The target was signal peptidase from Hallella.

Target sequence: MVAVHAFAFAVCTLPTGFGNEYHKGDRVVVNKLVRDSFRRGDLVLYYPDWRVTSRYADSPMNIGRIEAIPGDTIRLGKDRFRIPLRCCHKCRCMDCKLYLVNTGQGQTLVHLHQIVGKAYRLTP

Starting minibinder: VRRFSAEEYERFLRRLPRSKRRAVQRAFGQEGNLMMQLIEALEREVEHHPGSADERRRAERAIERLRRALRRRMRRVLRANGLALPQ

Predicted complex (target, then binder):
């Protein structure tokens, strides 16, 4: 039973805060069974290196908050750009998605295949 | 920097005076980096999912808008740091 939960879940400590709701040092549970359909505001565990394609790779990971989803328009300076609805990039799926993620230090675009799972705060 | 690939940008930074590299990188900032990521995503989408001719043209136009915005930003950043972008 414990071993099965270890494969489906992970416990992580936030390396930084996210708004007023999440603080550095907060404990979160990552549900690795959540693998797609991420929404704005979701906290996700992901690999910053887009070249990593395995969810079990021995590579650095980070936690971030989704700020924009496919189809959203984001503002970059004086310009607006739409996040593509479909984005295939070296993943096996033909319908890879791209998300704007708040890293706590800034923003980056994260491919669906980089996301390990959705994180939930353990304590309010 | 014509295409604004990560490799071109890194090479460009290495050619700057050492005292200026961090300042230019900071001023180029998150917005510059995001625009470069969008170009990469759109180029790879076209490469792997060619789609209709209309979808390809829209992606190509978006890439060009991004490159123009990046060139404007780089020009501003370089001027602010006493450098010039060759025309």
């Amino acid at each position: 039973m414990v071993a099965v939960h270890a494969f489906a879940f992970a416990v992580c400590t936030l390396p930084t805060g996210f708004g007023n709701e999440y603080h550095k040092g907060d404990r979160v549970v990552v549900n690795k069974l959540v693998r797609d359909s991420f929404r704005r505001g979701d906290l996700v565990l992901y690999y910053p290196d887009w070249r990593v394609t395995s969810r079990y790779a021995d590579s650095p990971m980070n936690i971030g908050r989704i700020e924009a989803i496919p189809g959203d328009t984001i503002r970059l300076g004086k310009d607006r750009f739409r996040i593509p609805l479909r984005c295939c990039h070296k993943c096996r799926c033909m319908d890879c998605k791209l998300y704007l993620v708040n890293t706590g230090q800034g923003q980056t675009l994260v491919h669906l295949h980089q996301i390990v799972g959705k994180a939930y705060r353990l304590t309010p | 920097v014509r295409r604004f690939s990560a490799e071109e940008y890194e090479r460009f930074l290495r050619r700057l005076p050492r005292s200026k590299r961090r300042a230019v990188q900071r001023a180029f900032g998150q917005e510059g980096n995001l625009m470069m990521q969008l170009i990469e995503a759109l180029e790879r989408e076209v490469e792997h999912h060619p789609g209709s001719a209309d979808e390809r043209r829209r992606a190509e136009r978006a890439i060009e808008r991004l490159r123009r915005a990046l060139r404007r930003r780089m020009r501003r950043v370089l001027r602010a740091n006493g450098l010039a972008l060759p025309q």

All structures and binding outcomes were computed predictions of interface quality, untested by experiment.

## Candidate 1: Glu31

The binder received glycine in place of Glu31, a helix 3 residue that rested against the target's Leu76 and hydrogen-bonded to the backbone of its Gly77. This replacement was predicted to yield a looser binder, so the starting design remained the baseline. Glycine made no stable contact, probably because it has no side chain to reach the target.

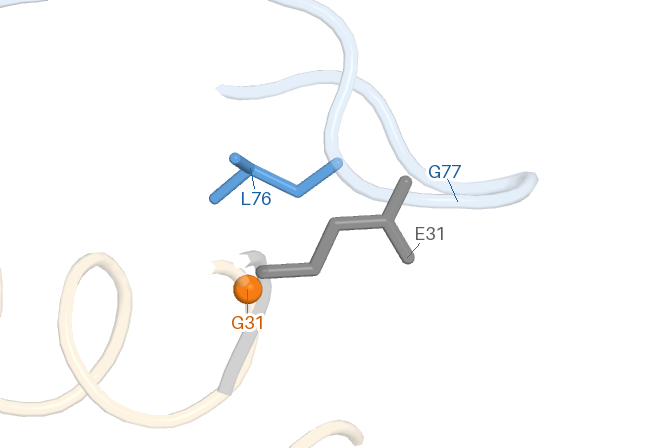
Glycine in place of Glu31 near Leu76 and Gly77, with the old residue gray, the new one orange and target residues blue. In every panel, a dashed line is a polar contact in that particular model; the text counts only contacts that most of the models share.

## Candidate 2: Leu38

Aspartate was introduced in place of Leu38, which lay in helix 3 against the target's Phe81 and Leu109. The variant was expected to lose a great deal of affinity and was discarded. No reliable bound arrangement emerged, plausibly because burying a carboxylate between hydrophobic side chains is costly.

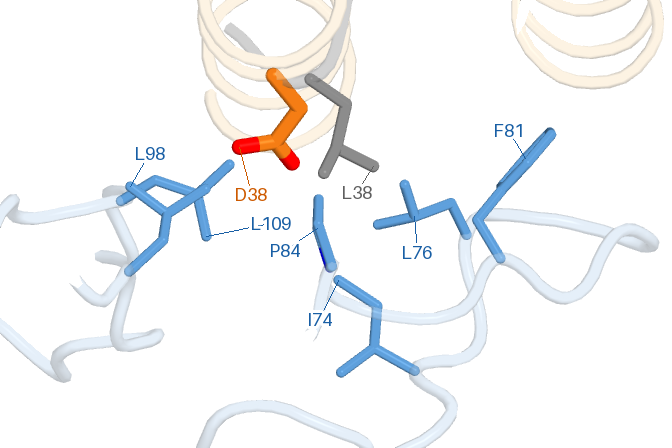
Aspartate in place of Leu38, superimposed on the earlier pose among target residues including Phe81 and Leu109.

## Candidate 3: His49

This candidate carried proline in place of His49, a loop residue that touched the target's Cys88 and Met94 and hydrogen-bonded to the latter's backbone. Here the replacement kept predicted binding about steady, and the baseline stood. Proline had no lasting contact, but the binder's His48 now met the target's His89, perhaps offsetting the loss.

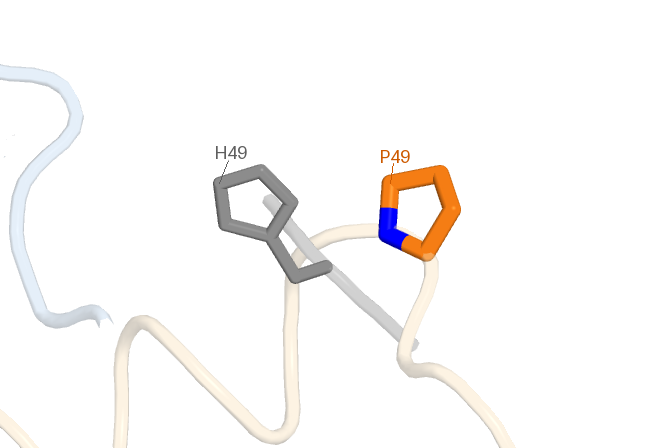
Proline in place of His49, with the old binder superimposed on the new pose.

## Candidate 4: Arg44

Phenylalanine was put in place of Arg44 in helix 3, which touched and hydrogen-bonded to the target's His89 while lying near its Lys90. The computed effect on binding was positive, and this candidate became the baseline.

The ring settled against the target's Cys87, Cys88 and His89. The binder's Glu40 gained a salt bridge to target Lys90, while its Ala41 and His49 met target Pro84 and Arg86, respectively. Binder residues Glu31, Leu34 and Arg72 lost their respective packing or ionic contacts with target Leu76, Gln107 and Asp79. Broader packing on the loop and relief of repulsion between positive charges probably outweighed these losses.

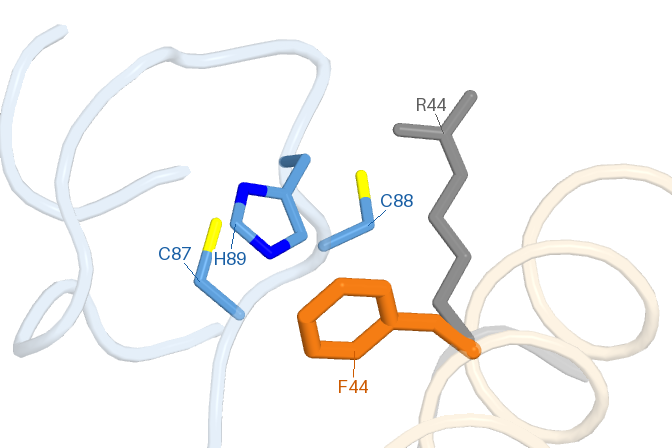
Phenylalanine in place of Arg44 beside target Cys87, Cys88 and His89, with the old binder superimposed on the new pose.

## Candidate 5: Leu66

Helix 4 received asparagine in place of Leu66, which leaned on the target's Phe81. The replacement yielded a tighter binder in the prediction and joined Phe44 in the baseline.

Asparagine still touched Phe81 and added a hydrogen bond to the backbone of target Arg80, a likely source of the gain, since an amide can pair with an exposed strand backbone. Binder residues Gln30, Glu31 and Met35 also gained packing against target Gln107, Leu76 and Phe81, respectively. The binder's Gln37 lost its hydrogen bonds to target Thr108 and Leu109, and its Arg65 lost a salt bridge to target Asp79.

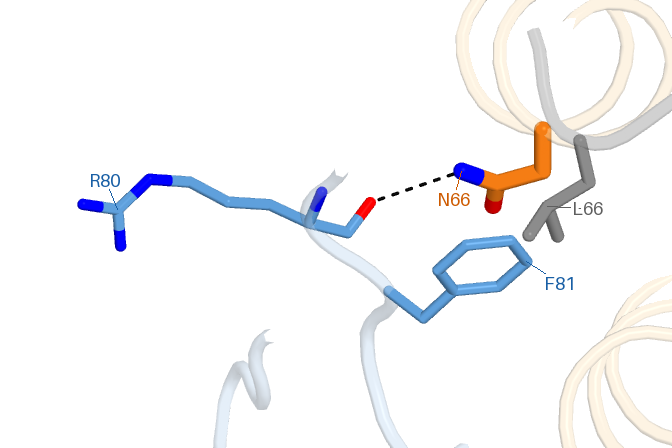
Asparagine in place of Leu66 beside target Arg80 and Phe81, with the old binder superimposed on the new pose.

## Candidate 6: Glu45

Glutamine was tested in place of Glu45 in helix 3, which formed a salt bridge with the target's Arg82, touched its Pro84 and hydrogen-bonded to its Leu85 backbone. The variant was predicted to lose affinity and was set aside. Glutamine kept the Pro84 and Leu85 contacts and bonded to the backbone of target Arg86, but Arg82 lost both the salt bridge and its contact with the binder's Leu42. The negative charge therefore seemed to matter.

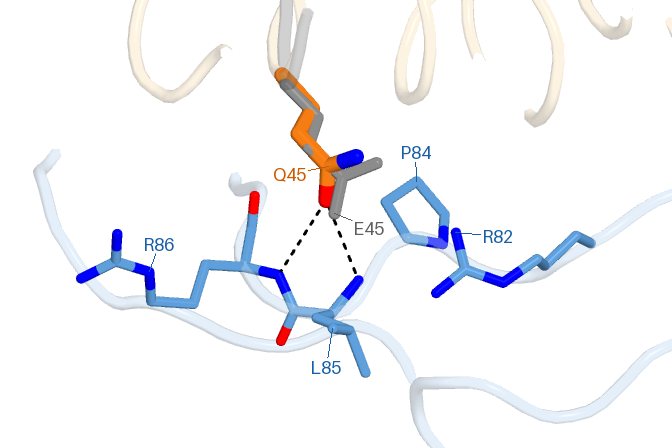
Glutamine in place of Glu45, with target Arg82, Pro84, Leu85 and Arg86.

## Candidate 7: Pro50

The binder took arginine in place of Pro50, a loop residue without a stable target contact. Modelled binding held roughly steady, and the baseline was retained. Arginine also found no partner, suggesting that this position lay outside the interface.

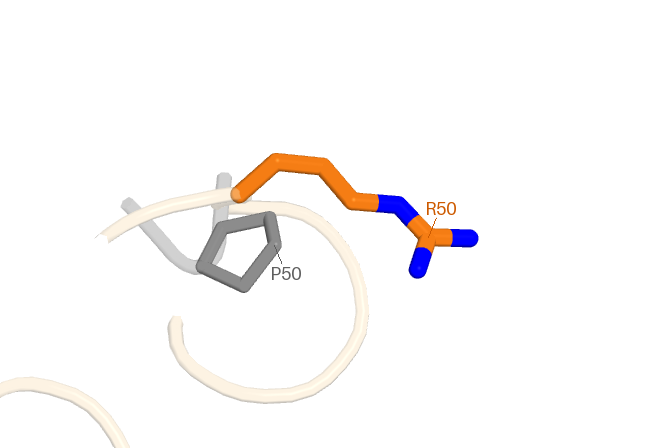
Arginine in place of the binder's Pro50.

## Candidate 8: Ala6

Helix 1 received arginine in place of Ala6, which did not consistently touch the target. The predicted effect on binding was about neutral, and alanine stayed. Arginine came near the target's Lys90, but this pairing of like charges apparently cost little.

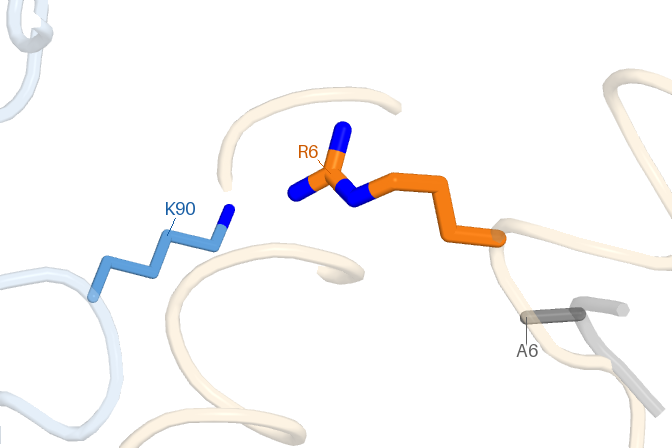
Arginine in place of Ala6 near target Lys90, with the old binder superimposed on the new pose.

## Candidate 9: Ala62

Aspartate went in place of Ala62, a helix 4 residue with no persistent target contact. This yielded a binder predicted to be roughly equivalent to the baseline, which was kept. Aspartate likewise engaged nothing, which may explain why its charge was tolerated here, unlike at position 38.

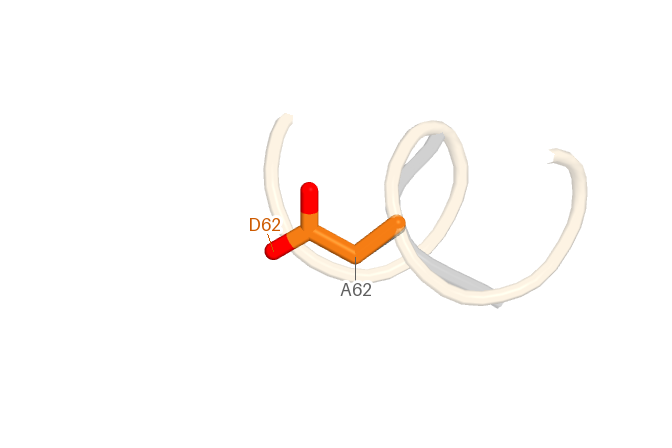
Aspartate in place of the binder's Ala62.

## Candidate 10: Glu55

This candidate had aspartate in place of Glu55, another helix 4 residue lacking a steady partner on the target. The variant was expected to keep about the same affinity and was not adopted. The shorter acid made no stable contact either, so length probably mattered little.

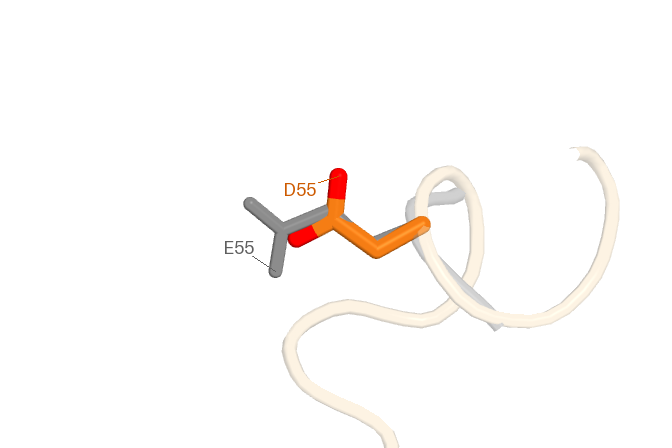
Aspartate in place of the binder's Glu55.

## Candidate 11: Asn66

Serine was introduced in place of Asn66, which hydrogen-bonded to the target's Arg80 backbone and touched its Phe81. Here the replacement lowered predicted binding, and asparagine was retained. Serine still met Phe81 but lacked the hydrogen bond, presumably being too short. Together with the leucine result, this pointed to a need for both polarity and reach.

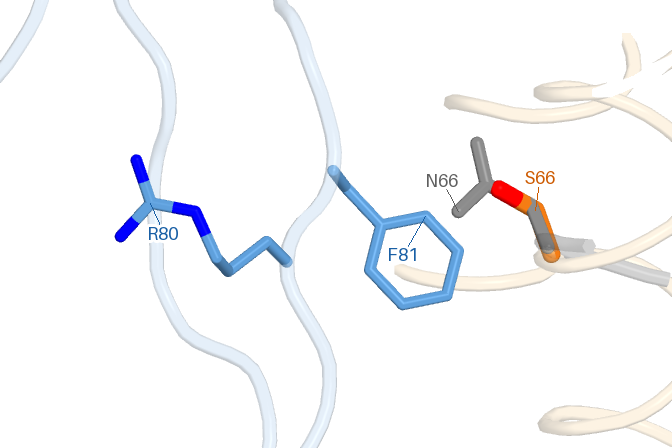
Serine in place of Asn66, with target Arg80 and Phe81.

## Candidate 12: Leu38

The binder received isoleucine in place of Leu38, by now nestled among the target's Ile74, Phe81, Ile83 and Leu109. The computed effect on binding was essentially neutral, leaving the baseline unchanged. Isoleucine kept only the Ile74 and Phe81 contacts. Given the aspartate result, hydrophobic character appeared more important than exact shape.

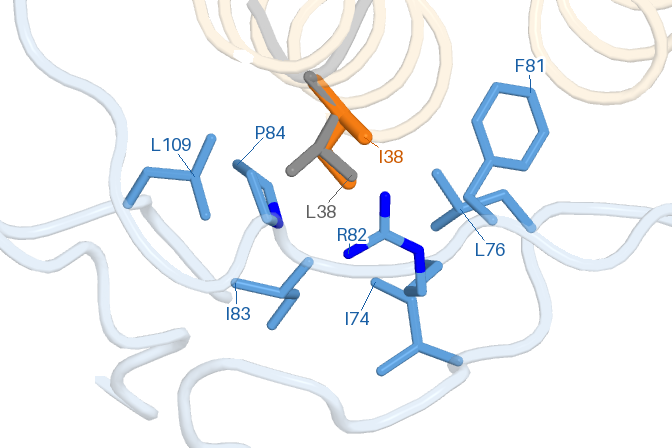
Isoleucine in place of Leu38 among target residues including Ile74, Phe81, Ile83 and Leu109.

## Candidate 13: Arg72

Asparagine was put in place of Arg72 in helix 4, which in the current baseline formed a salt bridge with the target's Asp79. The resulting binder was predicted to roughly match the baseline, and arginine stayed. Asparagine made no lasting contact, suggesting that the bridge contributed little.

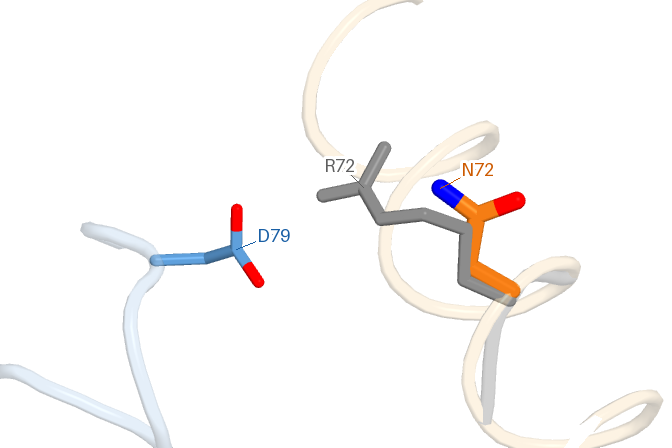
Asparagine in place of Arg72, with target Asp79.

## Candidate 14: Glu45

Proline was tested in place of Glu45, the helix 3 partner of the target's Arg82, Pro84 and Leu85. The variant was predicted to lose affinity heavily and was dropped. Its position on the target could not be assigned with confidence. Beyond removing the charge, as glutamine had, proline probably distorted the helix, since it cannot donate a backbone hydrogen bond.

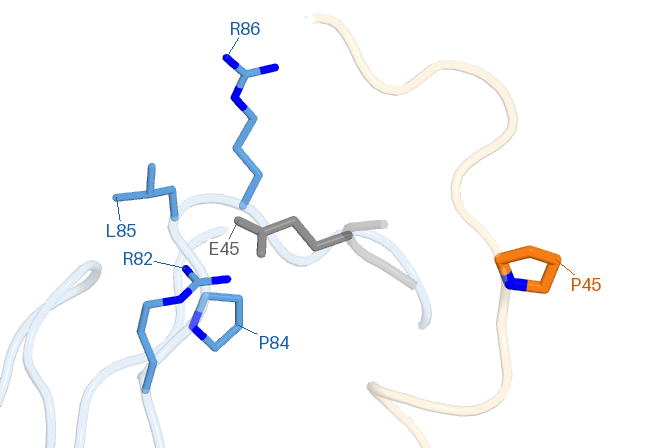
Proline in place of Glu45, superimposed on the earlier pose beside target Arg82, Pro84, Leu85 and Arg86.

## Candidate 15: Leu42

This candidate carried proline in place of Leu42, which lay in helix 3 against the target's Arg82 and Pro84. Here the replacement sharply lowered predicted binding, and the baseline stood. No dependable complex was obtained. Proline, tolerated in the loop at position 49, likely disrupted both the helix and its packing here.

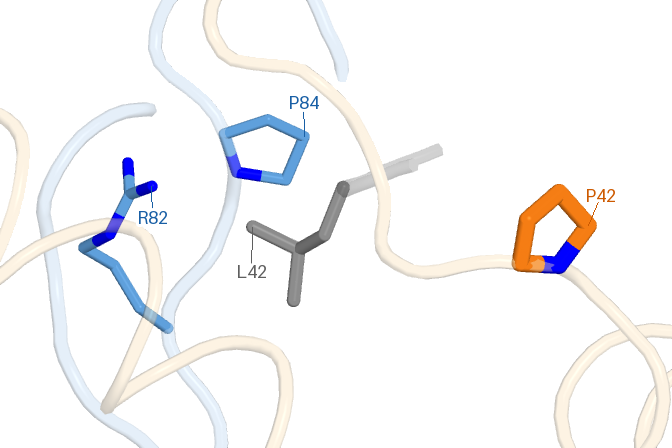
Proline in place of Leu42, superimposed on the earlier pose beside target Arg82 and Pro84.

## Candidate 16: Glu40

Threonine went in place of Glu40 in helix 3, which touched the target's His89 and formed a salt bridge with its Lys90. The predicted effect on binding was about neutral, and glutamate was kept. Threonine retained neither interaction, so the contacts did not explain this tolerance.

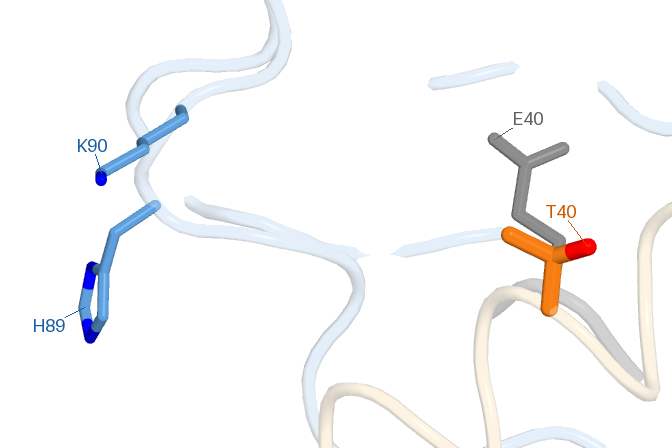
Threonine in place of Glu40, with target His89 and Lys90.

## What the predictions favored

The best design was candidate 5, with phenylalanine in place of Arg44 and asparagine in place of Leu66. Its interface was modelled with confidence, and its predicted binding was far better than that of the starting design.

Final sequence: VRRFSAEEYERFLRRLPRSKRRAVQRAFGQEGNLMMQLIEALEFEVEHHPGSADERRRAERAIERNRRALRRRMRRVLRANGLALPQ

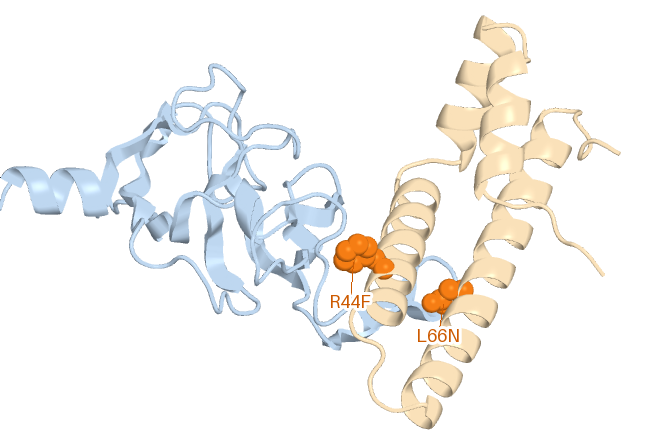
The final complex, with the target pale blue, the binder pale orange and the replaced side chains as orange spheres.

The predictions favored an intact helix 3 lying across the target's hydrophobic strands and adjoining loop. On the binder, they preferred leucine or isoleucine at position 38, glutamate at 45 opposite target Arg82, glutamate over glycine at 31, and an aromatic ring over arginine at 44 beside target Cys87 to His89. In helix 4, position 66 did best with an amide able to reach the target's Arg80 backbone.

Binder positions 6, 49, 50, 55 and 62 tolerated the replacements tried, and the salt bridges from 40 and 72 appeared individually dispensable. The predictions argued against neutralizing Glu45 or shortening Asn66, and most strongly against a negative charge at 38 or proline at 42 or 45.